# Tuning a nanobody against a Sulfuricurvum toxin

A histidine sits on a β-strand between an aspartate and a tyrosine, bringing a ring, a negative charge and backbone hydrogen-bonding groups together in one short stretch. That strand runs through our binding site on a toxin from an unclassified *Sulfuricurvum*. The binder is a 118-residue nanobody.

The target, which may be one domain of the toxin: MYRWNEDKNSILKATRGYSFEDAVEVLSKEGVVDHYKHPLSDKYPNQYIYVISLGGYIHYIPYVRDGDSIFLKNIIPSRKLHKHYRGNES

The starting nanobody: EVQLVESGGGLVQAGGSLRLSCAASGSTSNLLLQRWYRQAPGKQRELVASIRDLGITNYVDSVKGRFTISRDNAENTLYLQMNSLKPEDTAVYYCWDRDGTYLGPSYWGQGTQVTVSS

Backbone model:
């Protein structure tokens, strides 16, 4: 079960034109490009990252586990990860 | 470094079943995302199934309801149970593991042949 902060979701809709619901749709259809522990593990020891493609661009989603639930914290576009996973394509 | 070895392939009649295994050895403590791929003659390698954190699984539509991905973390082994096999499932099957670290490497097995006869 996926959960998130609804105020953050409203900001994403207003500023970027997508939402956590859009991300969950991608996650449910095997849209996971990569999946790893947060690279700043000293600061964020319990955080993990999903990497997905939204609208043809690579985004990463920091999350935490809560039992059988996944709390999604944000959806962040990344030029660095886009170059890594897609090269200079679109 | 991780090494992956597939087993369980072979020749089977249509409608039959096979269970593929992928044993992982080496530095396996961060395996969060694991997949099975397959490559039929003259085709590109395609995703078949994946398993990720919390045991969440996904399948390509053509195998849904017939194939089951699972893993045994104590044995560092990934499985693909293939039921109701069809001739179009004929391919070399590869396991794939992703190091669960930022920009870490991915690993491929050597592949195991599955041949489904009519």
């Amino acid at each position: 079960m996926y959960r998130w902060n609804e105020d953050k979701n409203s900001i994403l809709k207003a500023t970027r034109g997508y939402s956590f619901e859009d991300a969950v749709e991608v996650l449910s259809k095997e849209g996971v490009v990569d999946h790893y522990k947060h690279p700043l593990s000293d600061k964020y020891p319990n955080q993990y990252i999903y990497v997905i493609s939204l609208g043809g661009y690579i985004h990463y989603i920091p999350y935490v586990r809560d039992g059988d639930s996944i709390f999604l914290k944000n959806i962040i576009p990344s030029r660095k990860l886009h170059k890594h996973y897609r090269g200079n394509e679109s | 470094e991780v090494q992956l070895v597939e087993s369980g392939g072979g020749l089977v009649q249509a409608g039959g079943s096979l269970r593929l295994s992928c044993a992982a050895s080496g530095s396996t403590s961060n395996l969060l995302l694991q997949r099975w791929y397959r490559q039929a003659p003259g085709k590109q390698r395609e995703l078949v199934a994946s398993i990720r954190d919390l045991g969440i699984t996904n399948y390509v539509d053509s195998v849904k309801g017939r194939f089951t991905i699972s893993r045994d973390n104590a044995e560092n082994t990934l499985y693909l149970q293939m039921n109701s096999l069809k001739p179009e499932d004929t391919a070399v099957y590869y396991c794939w593991d992703r190091d669960g670290t930022y920009l870490g490497p991915s690993y491929w097995g050597q592949g195991t042949q599955v041949t489904v006869s009519s």

Every structure and binding verdict here comes from prediction rather than experiment. Residues are numbered sequentially along each chain, not by an antibody scheme.

The histidine is the toxin's H35, flanked by D34 and Y36. The nanobody's CDR1 lies against this strand, CDR2 reaches neighboring strands, and CDR3 extends toward the helix bearing K80 and H84. Each trial mutates one nanobody residue in the current lead, the best design so far.

## 1. What does D53R do in CDR2?

D53 forms a salt bridge with the toxin's R65, hydrogen-bonds to Y63 and touches H35. Reversing its charge is predicted to weaken binding sharply. The model finds no reliable pose, plausibly because one arginine now faces another.

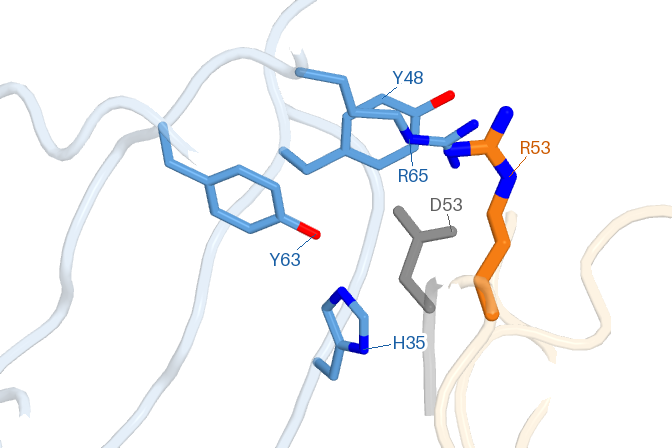
D53R laid onto the earlier design's pose, with the old side chain gray, the new one orange, and the toxin's H35, Y48, Y63 and R65 blue. Dashes in these pictures mark polar contacts in a single prediction; the text follows the consensus of the predictions, so the two can differ.

## 2. How does R52T fare next door?

R52 hydrogen-bonds to the toxin's Y2 and rests against V32 and Y50. With threonine, predicted affinity rises, and R52T becomes the current lead.

T52 contacts the toxin's H35, and the nanobody's L32 gains both side-chain contact and a backbone hydrogen bond there. Some contacts elsewhere go, including those from the nanobody's L47 and S50 to the toxin's E30. The compact residue may let CDR1 settle against the strand.

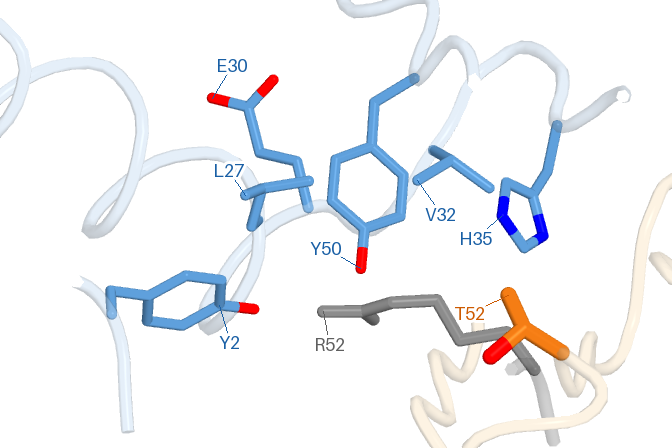
R52T with the toxin's Y2, L27, E30, V32, H35 and Y50.

## 3. What happens with L54A?

L54, in CDR2, leans on the toxin's R65 and I70. Trimming it to alanine is expected to hurt. A54 only grazes I70, which suggests that leucine's reach provides useful nonpolar contact.

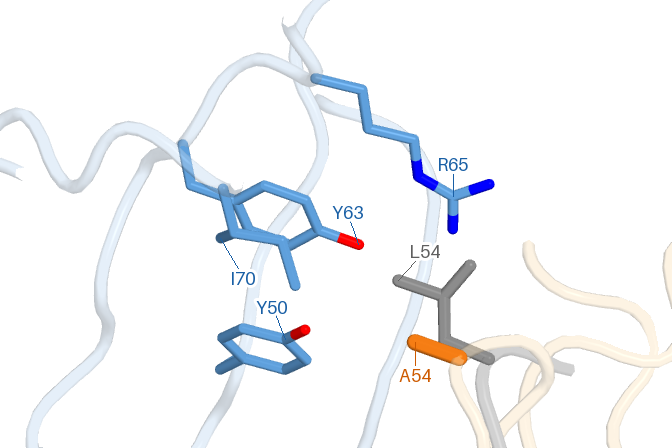
L54A near the toxin's Y50, Y63, R65 and I70.

## 4. How does CDR1 respond to L33Q?

L33 lies against the toxin's V32 and D34. The glutamine variant is less likely to bind, by the model. Q33 still touches V32 and hydrogen-bonds to its backbone, but the nanobody's R35 loses its own bond there, and T52 loses contact with the toxin's H35. The new bond seems a poor trade for leucine's fit.

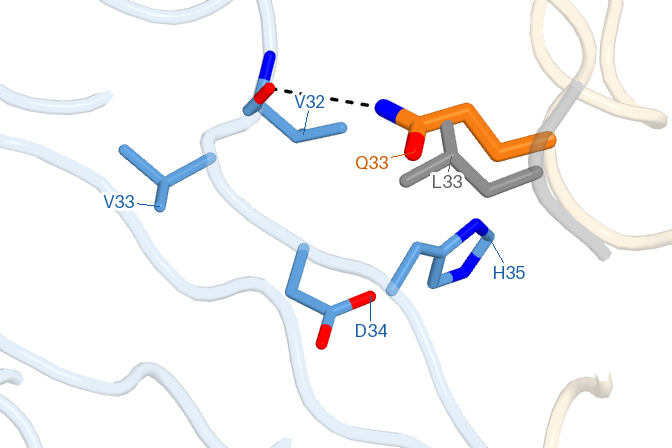
L33Q beside the toxin's V32, V33, D34 and H35.

## 5. What does G100L bring to CDR3?

G100 makes a backbone-to-backbone hydrogen bond with the toxin's K37. With leucine, predicted affinity falls steeply, and no trustworthy pose emerges. Glycine may allow a close approach or a backbone shape that leucine cannot match.

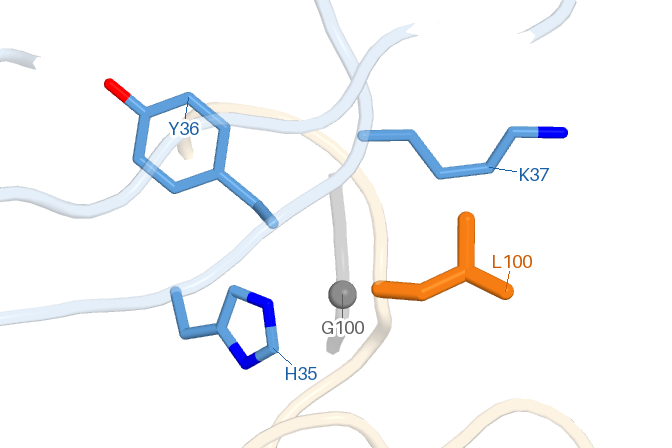
G100L with the toxin's H35, Y36 and K37.

## 6. Does L32A change the picture?

L32, in CDR1, nestles against the toxin's H35, Y36 and Y48, while its backbone bonds to H35. Alanine makes the design far less likely to bind, by the model, and its placement becomes uncertain. A methyl group probably cannot cover these rings as leucine does.

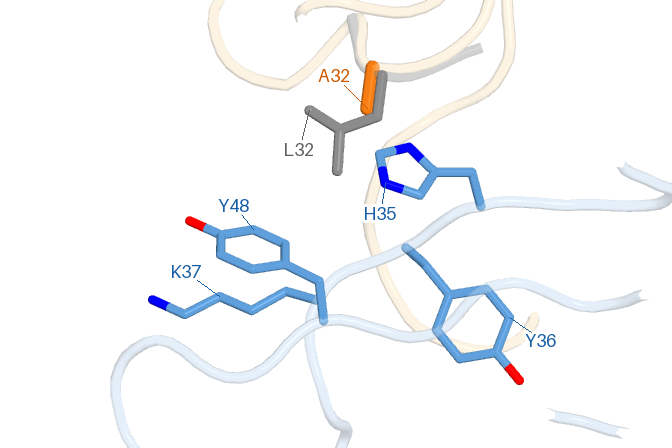
L32A among the toxin's H35, Y36, K37 and Y48.

## 7. How does R98Y play out?

R98, in CDR3, lies against the toxin's D34 and forms a salt bridge with it. Tyrosine is expected to hurt badly. The model cannot place this variant with confidence, and the missing positive charge is a likely cause.

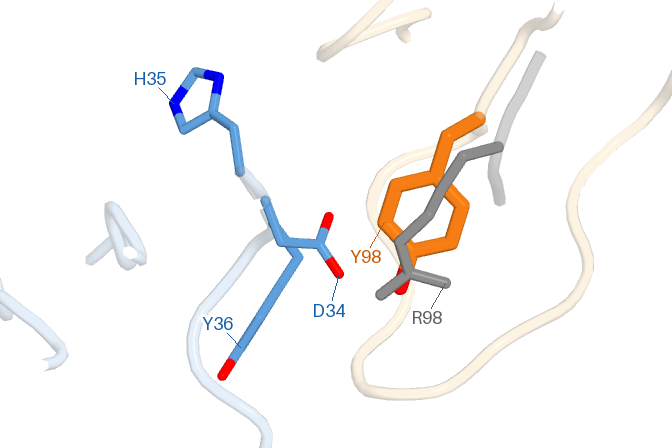
R98Y near the toxin's D34, H35 and Y36.

## 8. What does a ring do in T52Y?

T52 touches the toxin's H35. With tyrosine, predicted affinity is about the same, so threonine stays.

Y52 instead contacts the toxin's G31, V32 and Y50 and hydrogen-bonds to the backbone of L27. The rest of CDR2 adjusts: D53 gains the toxin's Y50, while L54 loses R65 and I70. These gains and losses appear to cancel.

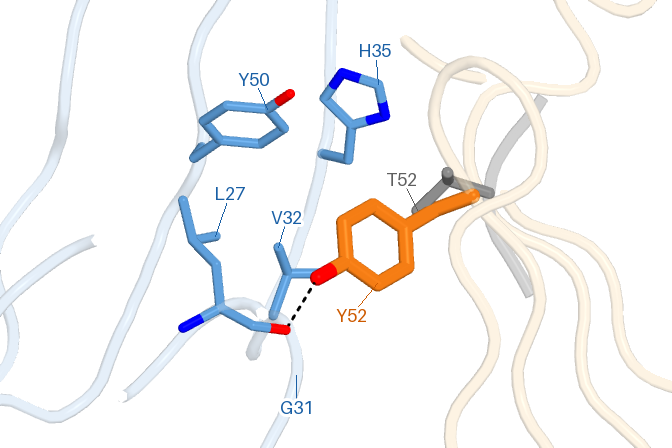
T52Y with the toxin's L27, G31, V32, H35 and Y50.

## 9. And G100K?

G100 again starts from its backbone bond with the toxin's K37. Lysine is predicted to weaken binding. The bond survives, so the contacts alone do not explain the drop. Taken with leucine, the result suggests that this spot prefers no side chain, with flexible lysine the easier one to accommodate.

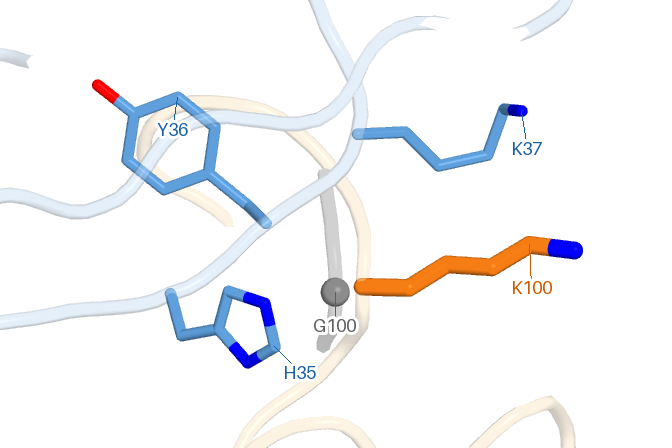
G100K with the toxin's H35, Y36 and K37.

## 10. What follows from R98D?

This mutation puts an acid where R98 pairs with the toxin's D34. Predicted affinity is far lower, and the model settles on no dependable pose. The salt bridge is no longer possible, and the two aspartates would probably repel.

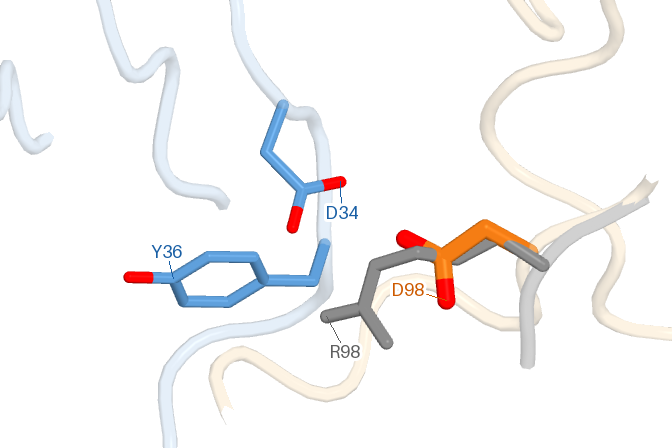
R98D laid onto the earlier design's pose, beside the toxin's D34 and Y36.

## 11. How does R98K compare?

Here lysine replaces the arginine that pairs with the toxin's D34. The swap is predicted to strengthen binding, and R98K joins R52T in the current lead.

K98 keeps both the close contact and the salt bridge. Alongside tyrosine and aspartate, this points to a need for positive charge, though the contacts do not show why lysine beats arginine.

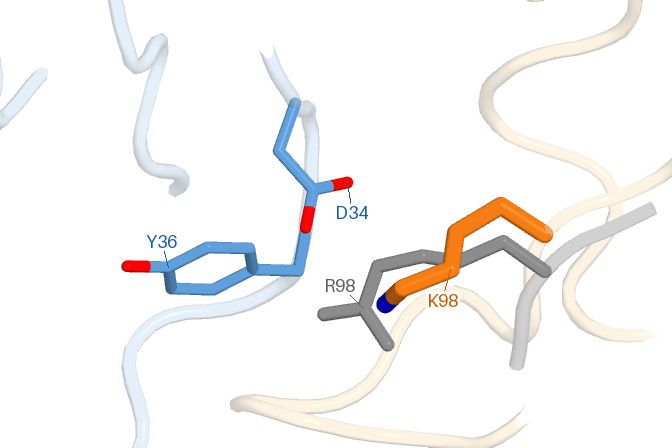
R98K beside the toxin's D34 and Y36.

## 12. What does R35E do?

The nanobody's R35, in CDR1, hydrogen-bonds to the backbone of the toxin's V32 and V33. With glutamate, predicted affinity falls. E35 merely brushes V32, likely because a carboxylate cannot donate hydrogen bonds to backbone carbonyls as arginine can.

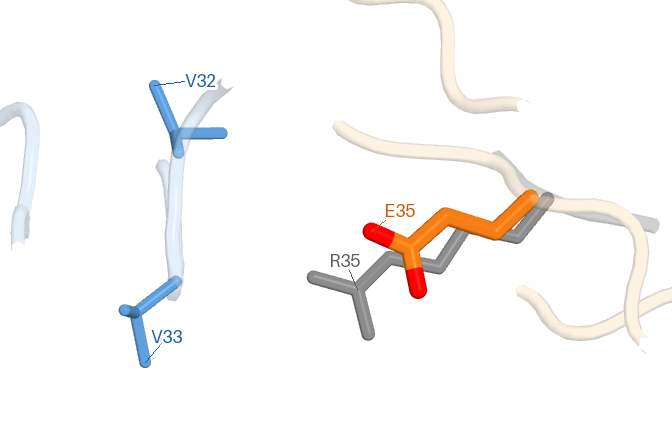
R35E near the toxin's V32 and V33.

## 13. Where does L33S take the design?

L33 still rests on the toxin's V32 and D34. Serine is predicted to weaken binding greatly. S33 hydrogen-bonds to the toxin's H35, and the nanobody's I56 picks up the toxin's Y2, but leucine's contacts are gone. Both polar replacements gain a bond yet lose overall, suggesting that nonpolar bulk matters more here.

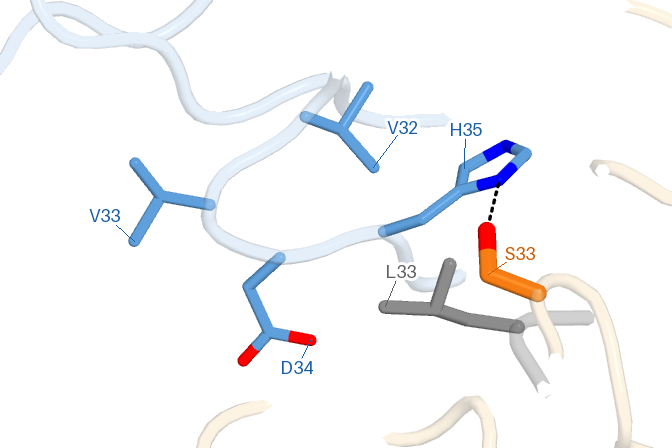
L33S beside the toxin's V32, V33, D34 and H35.

## 14. What about D53W?

In the current lead, D53 holds its salt bridge with the toxin's R65. With tryptophan, predicted affinity is much lower. W53 touches the toxin's Y48 but cannot pair with R65. Tryptophan and arginine both add bulk and remove the negative charge, so a small acid seems to suit this spot.

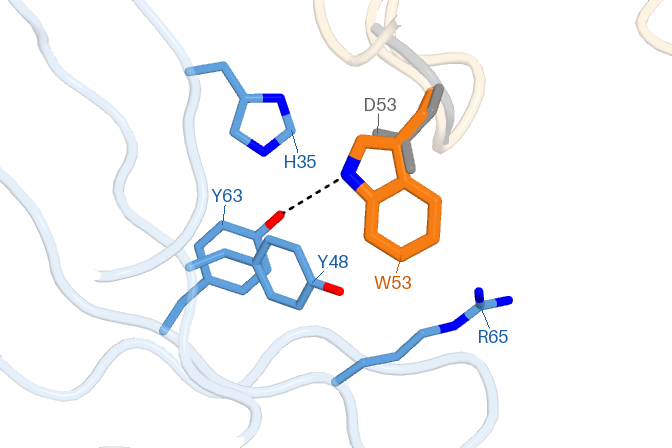
D53W with the toxin's H35, Y48, Y63 and R65.

## 15. How does CDR3 take Y102I?

Y102 spans the toxin's Y36, P39 and L81 and hydrogen-bonds to K80. Isoleucine is expected to hurt a great deal. I102 retains only Y36, presumably because it lacks the ring's reach and the hydroxyl needed to engage the helix.

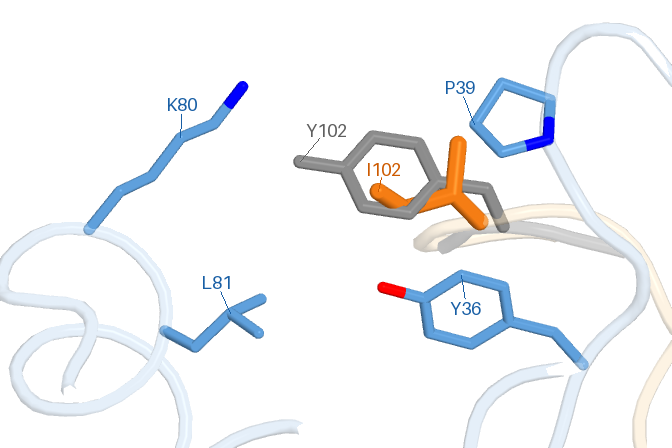
Y102I among the toxin's Y36, P39, K80 and L81.

## 16. Does N30Q make a difference?

N30, in CDR1, hydrogen-bonds to the toxin's K37. Lengthening it to glutamine leaves predicted affinity essentially unchanged, and asparagine stays. Q30 touches K37 without the bond, so that bond may be worth little more than simple contact.

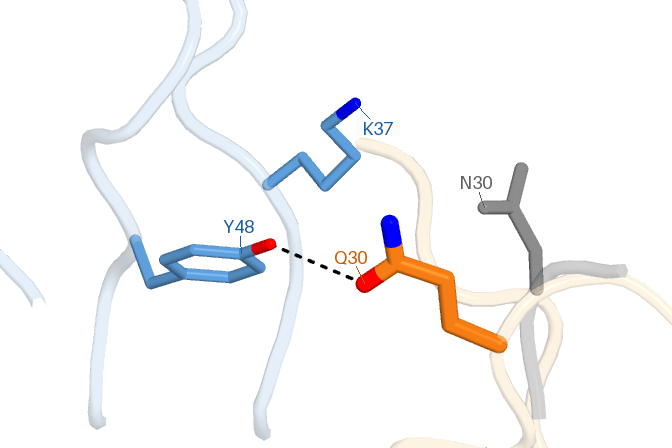
N30Q near the toxin's K37 and Y48.

## 17. What does a charge do in L103R?

L103, in CDR3, contacts the toxin's H84. The arginine variant is about as likely to bind, by the model, and is not carried forward.

R103 sits near the like-charged K80 of the toxin, which loses its bond to the nanobody's Y102. Meanwhile, the nanobody's I56 gains contact with the toxin's L27. That may compensate, but the contacts do not clearly explain the tie.

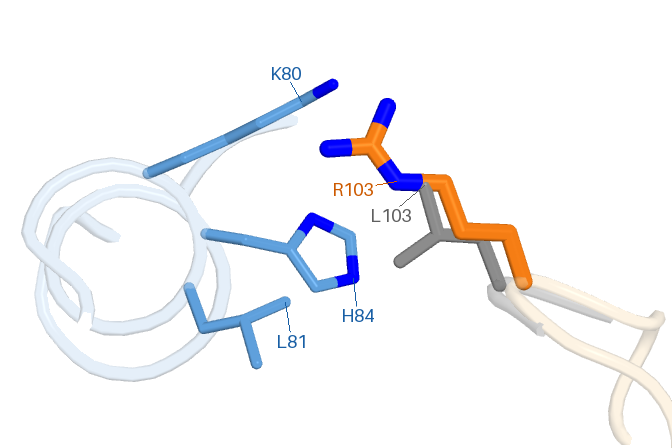
L103R with the toxin's K80, L81 and H84.

## 18. How does T52I turn out?

T52, resting on the toxin's H35, gives way to another β-branched residue. Predicted affinity rises sharply, and T52I enters the current lead alongside R98K.

I52 keeps H35 and adds the toxin's Y50. Arginine and tyrosine reach Y50, and threonine reaches H35, but only isoleucine contacts both. A branched, nonpolar side chain of middling size appears to fit these rings best.

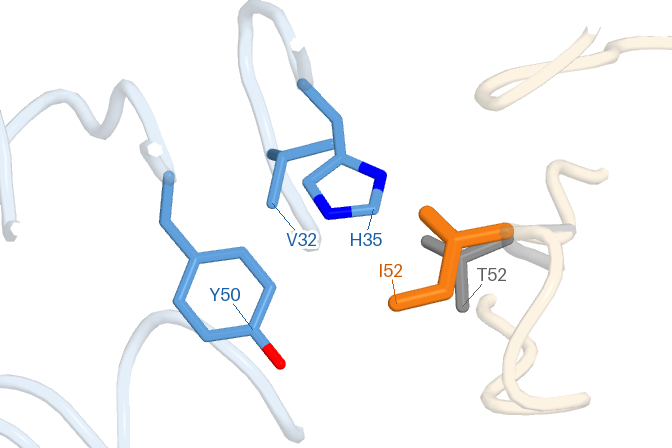
T52I with the toxin's V32, H35 and Y50.

## 19. What comes of I56M?

I56, in CDR2, only skims the toxin's Y2, Y50 and I70. With methionine, predicted affinity hardly moves, so isoleucine stays. M56 reaches the toxin's L27 while the nanobody's I52 loses Y50, perhaps an even exchange.

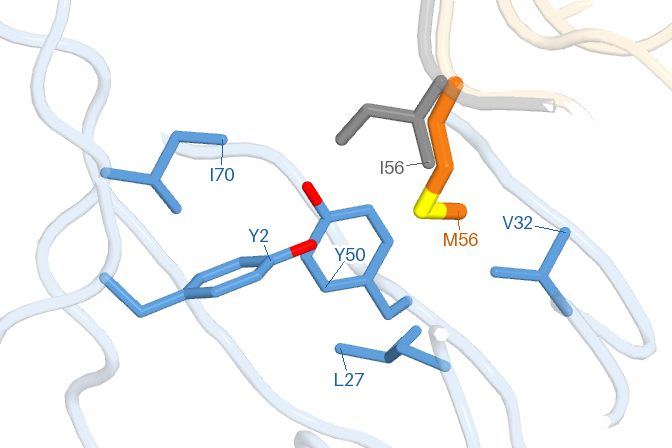
I56M near the toxin's Y2, L27, V32, Y50 and I70.

## What this target wants

The best design comes from trial 18 and differs from the start by R52I/R98K. Its predicted affinity is far higher, and its interface is modelled with confidence.

Its sequence: EVQLVESGGGLVQAGGSLRLSCAASGSTSNLLLQRWYRQAPGKQRELVASIIDLGITNYVDSVKGRFTISRDNAENTLYLQMNSLKPEDTAVYYCWDKDGTYLGPSYWGQGTQVTVSS

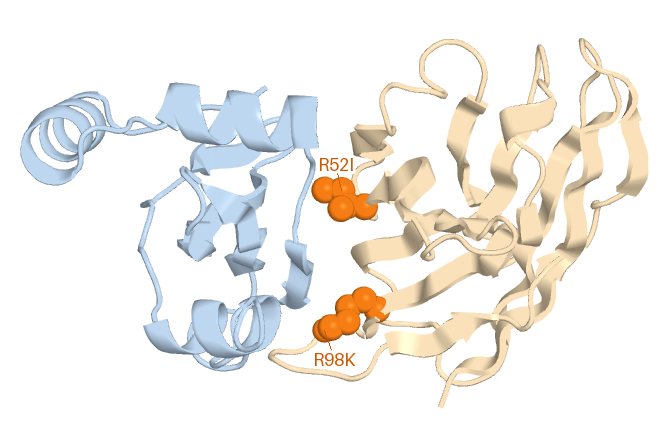
The whole final complex, with the toxin pale blue, the nanobody pale orange and the side chains that differ from the start as orange spheres.

The predictions favor a nonpolar cover over the toxin's central strand and its neighbors. That means leucine at nanobody position 32 against H35, Y36 and Y48, leucine at 33 against V32 and D34, isoleucine at 52 against H35 and Y50, and leucine at 54 against Y63, R65 and I70.

Around that cover, they favor well-matched polar partners: aspartate at 53 for the toxin's R65, a positive charge at 98 for D34 (preferably lysine), and arginine at 35 for the backbone of V32 and V33. In CDR3, glycine at 100 suits the approach to the toxin's K37, and tyrosine at 102 links Y36 and P39 to K80. Nanobody positions 30, 56 and 103 each tolerate the one substitution tried.

The changes to avoid, by the model, are shrinking the interface leucines at 32 and 54, making 33 polar, removing or reversing the charges at 35, 53 and 98, adding a large side chain at 100, and giving up the tyrosine at 102.